The target is an antitoxin from Bacillaceae.

Target sequence: MEKPSFTADQLVSASVAAKSFGSLRKKAKHVPQFITDNGVVGEVLLDYKQYEELYGRLRKLEESEEKRKSWEQALELNQIDGHYEPSPLLSDMMEKEIQGELSSGEIVERLKQSYRQPE

Starting minibinder sequence: DDDDDDEDEFEKIEDEAAYIVYKDILEILRAAGLGSISDKQIKKIIKSFLKKLKKFRKKIKEIDDDNDEVSFEKIANRAPLVLLDFILFAAN

The two are predicted to dock like this:
Amino acid sequence: MEKPSFTADQLVSASVAAKSFGSLRKKAKHVPQFITDNGVVGEVLLDYKQYEELYGRLRKLEESEEKRKSWEQALELNQIDGHYEPSPLLSDMMEKEIQGELSSGEIVERLKQSYRQPE
Amino acid sequence: DDDDDDEDEFEKIEDEAAYIVYKDILEILRAAGLGSISDKQIKKIIKSFLKKLKKFRKKIKEIDDDNDEVSFEKIANRAPLVLLDFILFAAN
Repeated sequence: MEKPSFTADQLVSASVAAKSFGSLRKKAKHVPQFITDNGVVGEVLLDYKQYEELYGRLRKLEESEEKRKSWEQALELNQIDGHYEPSPLLSDMMEKEIQGELSSGEIVERLKQSYRQPE
Repeated sequence: DDDDDDEDEFEKIEDEAAYIVYKDILEILRAAGLGSISDKQIKKIIKSFLKKLKKFRKKIKEIDDDNDEVSFEKIANRAPLVLLDFILFAAN
């Protein structure tokens, strides 16, 4: 499990945090502050706008992961003795749909165009 | 042991997915010049697919009653596209 990286100037003991909270808030406005207790980081103080940005990125990643799992389940429903793999065309469009770049309706349209060649 | 109860909400989702797959399969097959596949064969494939979706929905209900509708909907929106891809891939 990866731990967040930080520098020593982002560490503050619980006692210093209690005595100098105003100064800690000013530092947290720019970079997160990690509060230690007996040498172990137990809390983090960060700017609310930074929290909103991190939360938004987390929600986007969660949405993408839900879409990816849904495609995996859809593929499992269509397995024939474990040998079906999606075409290169579908694979590309699945990833774009997962990333929010393509809708289900657009996937249908692209499949229609791909197999409707005049050549 | 014909068990057709609790179908209203499932039929709405399943029927909508089946309609999309059926309509688009016919249109794409005709465009690709594969009109030799009969409507009867296509209906058989769609019926088999809907049967798999019904079994899958029952499995989800047994595992998680509260979240089964949301999980099923996301899969039901994507599974017809995989079926369409499989038919088109097998036709080439």

Every structure described here, and every gain, loss or tie in binding, is a computational estimate and not a measurement.

The binder mutant A31V/R78L/L83F is predicted to bind more weakly than the starting design, which remains the baseline. Binder R78 lies against target K67, S70 and W71 and forms a salt bridge with target E97, a pairing that leucine cannot make. That is a plausible cost, but the mutant cannot be placed reliably on the target, so its contacts are unknown.

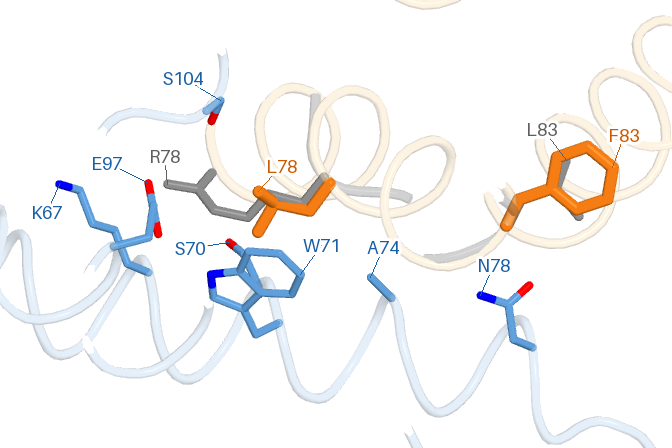
R78L and L83F near target W71, N78 and E97, with old side chains in gray, new ones in orange and target residues in blue. Each close-up shows one of several predicted models, with close polar atoms joined by dashes; some don't hold up in repeat predictions, and the text doesn't count them.

With A79G, D85S and F86L, the binder's computed hold on the target is neither tighter nor looser, and the baseline stands. Binder S85 still touches target L90 but lacks the aspartate's hydrogen bonds to target Y84 and S87, while binder L86 gives up packing against target I80 and Y84. A new hydrogen bond from the backbone of binder G79 to target N78 may offset these losses.

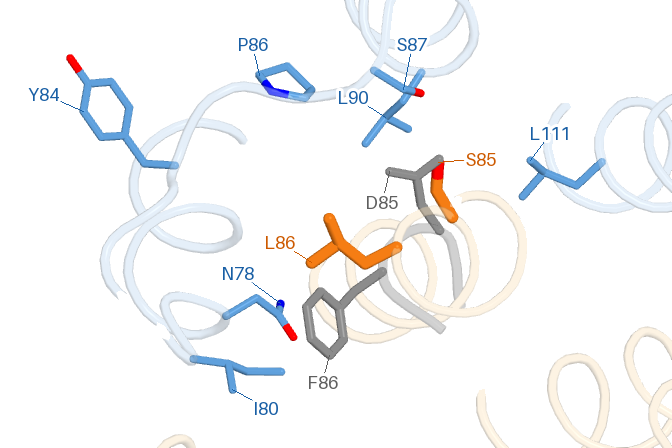
D85S and F86L beside target I80, Y84, S87 and L90.

Introducing L81Y and F89Q increases the binder's predicted affinity, and this mutant becomes the baseline. Binder Y81 keeps the leucine's contacts with target W71 and I107 and extends to V108 and L111, suggesting that a ring fills this hydrophobic patch more fully. Binder Q89 hydrogen-bonds to the backbone of target E85, where phenylalanine only grazed target S87. Either mutation, or both, could supply the gain.

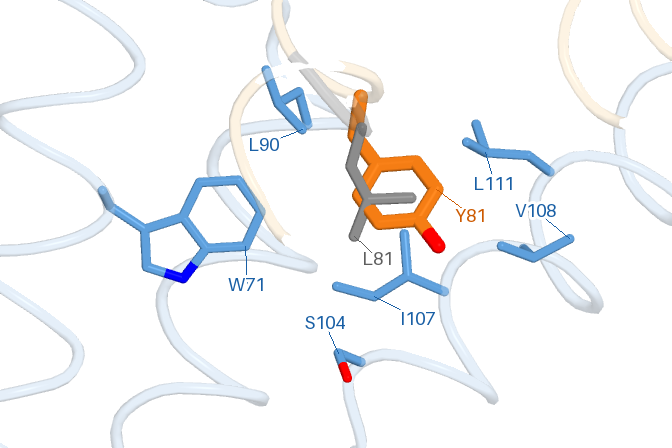
L81Y among target W71, I107, V108 and L111.

According to the model, E27Y, I75Q and V82L together probably lower affinity sharply, and they are not kept. No dependable bound structure emerges. In the baseline, binder E27 pairs with target K112, binder I75 rests on target S70 and Q73, and binder V82 nestles against target W71, A74 and L75. Lost charge, added polarity or added bulk could each contribute.

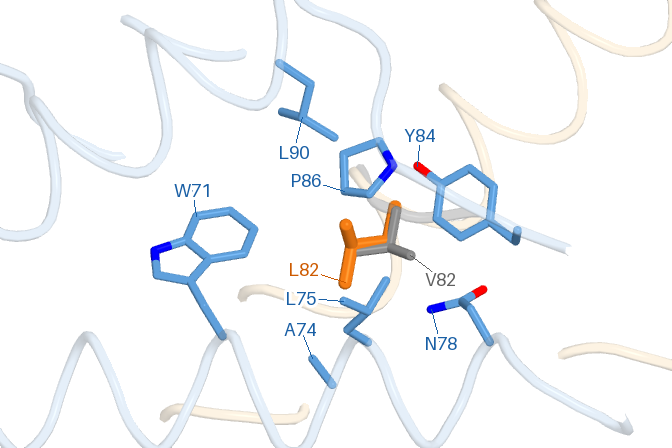
V82L amid target W71, A74, L75 and Y84.

For the E27W/F86A mutant, the predicted strength of binding holds about level, leaving the baseline in place. Binder W27 lies against target K112 without the glutamate's salt bridge, and binder A86 still reaches target Y84. Neither that bridge nor the ring at binder position 86 appears essential in this setting.

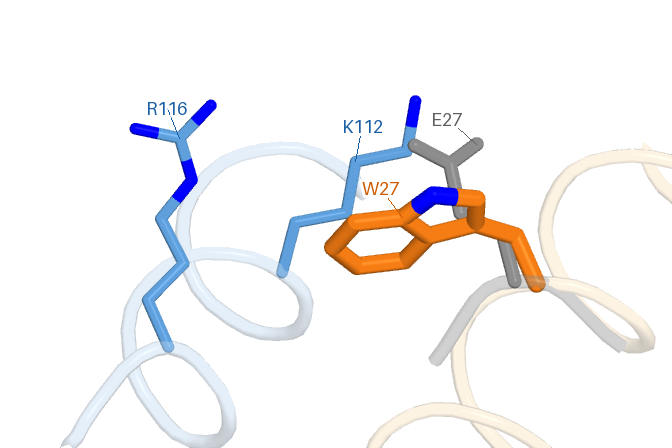
E27W next to target K112 and R116.

Modelled binding by the K52R/F56K/Y81F mutant far surpasses that of the baseline, and all three mutations are carried forward. Where binder K52 only brushed target L77, R52 hydrogen-bonds to its backbone and packs against target I80. Binder K56 preserves the phenylalanine's contact with target L77 while adding a hydrogen bond to target Q73 and a salt bridge to E76. Binder F81 touches the same residues as the tyrosine. The new polar links may explain the gain, as may removing a hydroxyl from hydrophobic surroundings, but their shares cannot be separated.

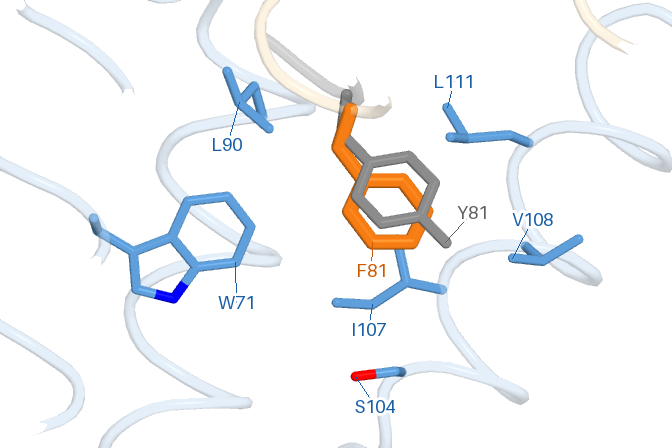
Y81F among target W71, I107, V108 and L111.

Set against this new baseline, the R52V/F86Y/Q89N mutant is expected to bind more weakly and is dropped. Binder V52 touches target L77 but cannot replace the arginine's hydrogen bond. Binder N89, shorter than glutamine, loses the bond to the backbone of target E85, and binder Y86 retains target Y84 but not N78 or I80. The decline may reflect several of these losses.

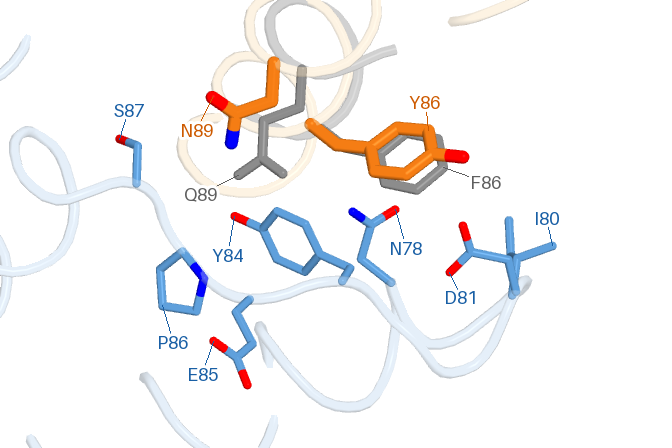
F86Y and Q89N near target I80, Y84, E85 and S87.

The mutations F49Y, A79V and F86L loosen the binder's predicted hold and are not adopted. Binder Y49 trades packing against target L77 for a hydrogen bond to target N78, binder V79 settles against target A74, and binder L86 loses touch with target N78. Nearby, binder R52 lets go of the target's L77 backbone and I80, so the cost may be partly indirect.

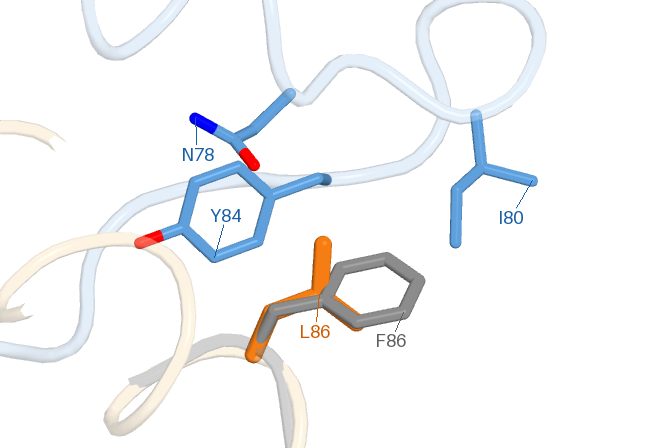
F86L beside target N78, I80 and Y84.

Introducing D4E, V82L and F86Y leaves computed affinity about the same, and the baseline is unchanged. Binder position 4 makes no lasting contact in either form. Binder L82 reaches beyond the valine's partners to target Y84, P86 and L90, but binder Y86 keeps only target Y84, and binder F49 and L53 leave target L77. Gains and losses seem to cancel, and leucine can apparently be accommodated at binder position 82.

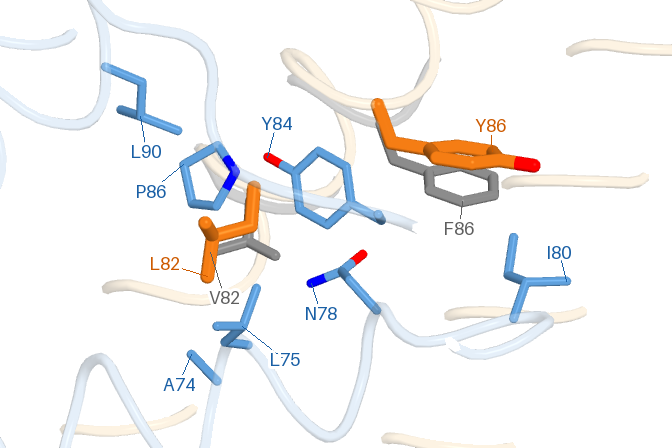
V82L and F86Y near target L75, N78, Y84, P86 and L90.

By the model's estimate, L53R, D85N and L88M probably reduce affinity greatly, so the mutant is set aside. Its position on the target is too uncertain to read contacts from. Arginine puts a charge where binder L53 meets the nonpolar target L77, and asparagine alters the group through which binder D85 bonds to target Y84 and S87. Methionine, replacing a leucine against target Y115, looks the mildest change.

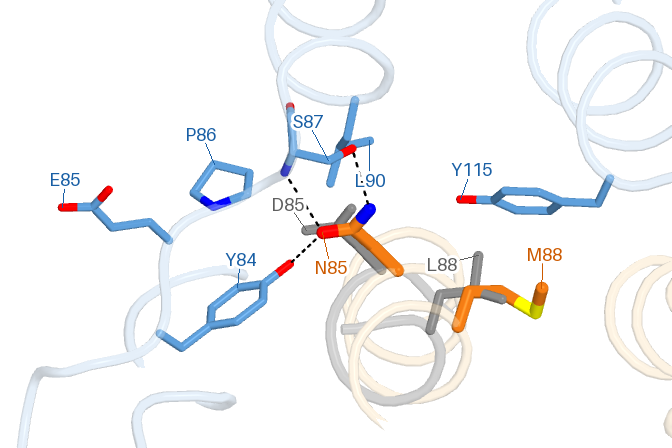
D85N and L88M near target Y84, S87, L90 and Y115.

For the F49I/R52E/L88A mutant, predicted binding strength shrinks markedly, and the baseline is retained. Binder I49 and E52 scarcely reach target L77, although binder A88 still meets target Y115. Glutamate cannot donate the arginine's hydrogen bond to the target backbone, and its negative charge may be unwelcome near target E76.

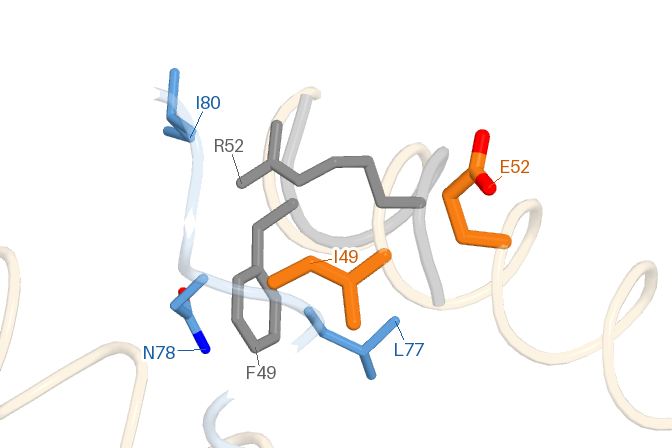
R52E and F49I beside target L77, N78 and I80.

Computed binding by the A32L/I75L/R78Q mutant trails far behind the baseline, and it is discarded. Both leucines preserve the earlier contacts, with binder L75 adding target L77. Binder Q78 hydrogen-bonds to target S70 and the backbone of W71 but forfeits the salt bridge to target E97, and the bridge from binder K56 to target E76 also disappears. Neutral hydrogen bonds may be poor substitutes for these charge pairs.

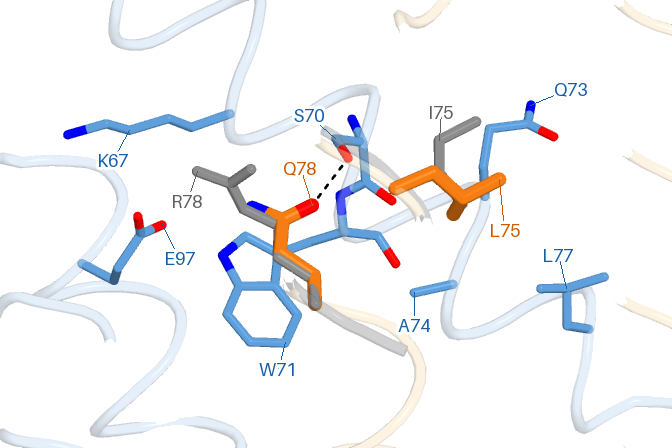
R78Q and I75L near target S70, W71, L77 and E97.

Compared with the baseline, the R52F/R78K mutant is predicted to bind more weakly and is not retained. Binder F52 finds no stable partner, and binder K56 loses its links to target Q73 and E76. Binder K78 still lies along target S70 and W71 but no longer pairs with E97, which suggests that this bridge needs arginine's reach as well as its charge.

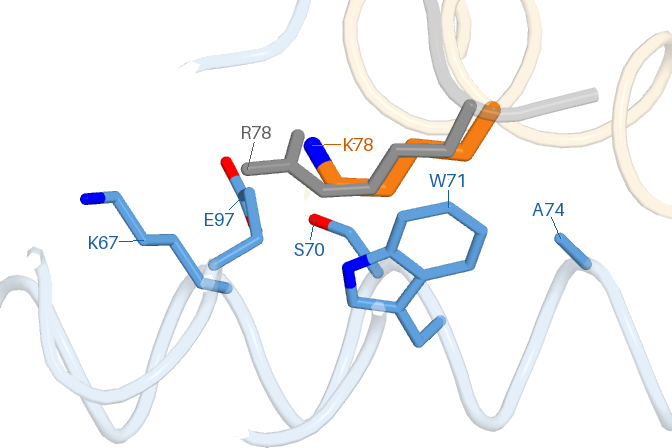
R78K beside target K67, S70, W71 and E97.

With R52L, L53N and F86N, the modelled hold is far looser, and the baseline stays. Binder L52 has no persistent contact, binder N53 only skims target L77, and binder N86 keeps target Y84 while losing N78 and I80. Binder F49 also leaves target L77, so a general loss of packing around that leucine is a likely cause.

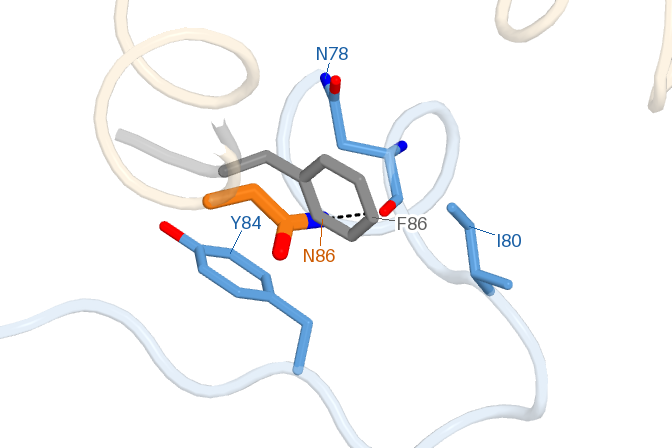
F86N beside target N78, I80 and Y84.

Introducing V70G, F81W and D85S greatly decreases predicted affinity, and none is kept. Glycine removes the binder loop's contact with target K69 and S70, and binder S85 again lacks the hydrogen bonds to target Y84 and S87. Binder W81 touches the same residues as phenylalanine, though its bulk may shift the fit, since binder I28 and A32 leave target Y115. D85S appeared earlier in a neutral mutant, so it cannot simply be blamed.

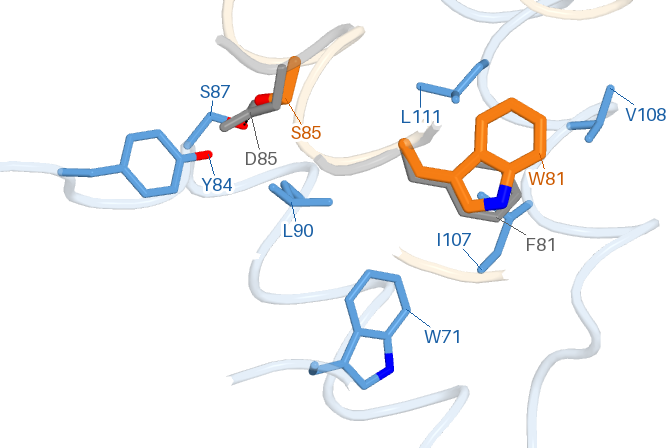
F81W and D85S among target W71, Y84, S87 and L111.

In the model, R52V, I75K and R78Y probably lower affinity by a wide margin, leaving the baseline as it is. There is no trustworthy complex to inspect. The mutant lacks the arginines that bond to the target's L77 backbone and E97, and it places a charge where binder I75 packs against target Q73 and A74; any of these could matter.

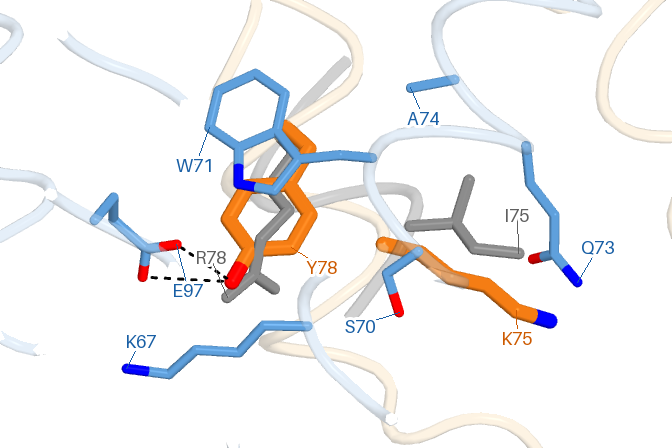
R78Y and I75K near target S70, W71, Q73, A74 and E97.

For the A31D/F86Y/L88M mutant, the predicted strength of binding grows, and it becomes the baseline. Binder D31 only grazes target Q117, binder Y86 keeps target N78, I80 and Y84, and binder M88 lies against target Y115 as leucine did. These nearly unchanged contacts do not explain the gain. It may arise next door, where the backbone of binder A32 now hydrogen-bonds to target Q117 and binder L84 meets target Y115.

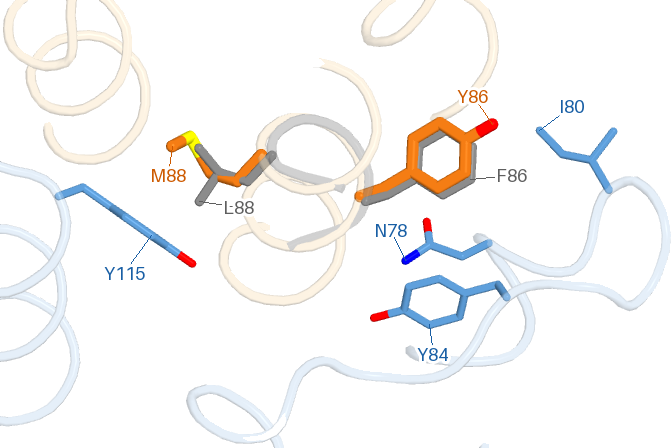
F86Y and L88M beside target N78, I80, Y84 and Y115.

This last mutant is the best design overall and is predicted to bind far better than the start. It carries A31D, K52R, F56K, L81F, F86Y, L88M and F89Q.

Final sequence: DDDDDDEDEFEKIEDEAAYIVYKDILEILRDAGLGSISDKQIKKIIKSFLKRLKKKRKKIKEIDDDNDEVSFEKIANRAPFVLLDYIMQAAN

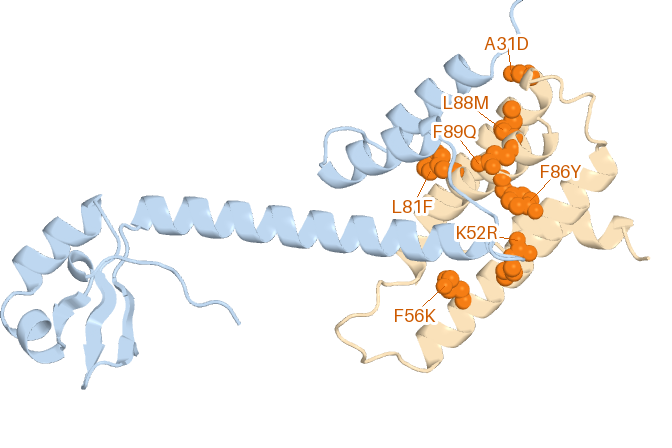
The whole final complex, with the target in pale blue, the binder in pale orange and side chains that differ from the start as orange spheres.

Against this target, the predictions favor a hydrophobic core on the binder's fourth helix, bordered by polar links. Binder position 81 suits phenylalanine, which spans target W71, I107, V108 and L111, with valine or leucine beside it at 82. Binder I28, L84 and M88 cover target Y115. Around this core, the favored binder residues are arginine at 78 for target E97 and glutamine at 89 for the backbone of target E85. Binder D85 bonds to target Y84 and S87, though its loss can apparently be offset. Binder position 86 is tolerant, and tyrosine there has no consistent effect.

On the binder's third helix, the predictions favor surrounding target L77 with nonpolar side chains at 49 and 53 and long, positive ones at 52 and 56: arginine to reach the target backbone, and lysine to pair with target E76.

They argue against replacing binder R52 or R78, putting polar residues at binder position 53, or altering binder I75, since every mutant that does so is computed to bind more weakly. Because the mutations always come in groups, these preferences are inferences from recurring patterns and not isolated effects.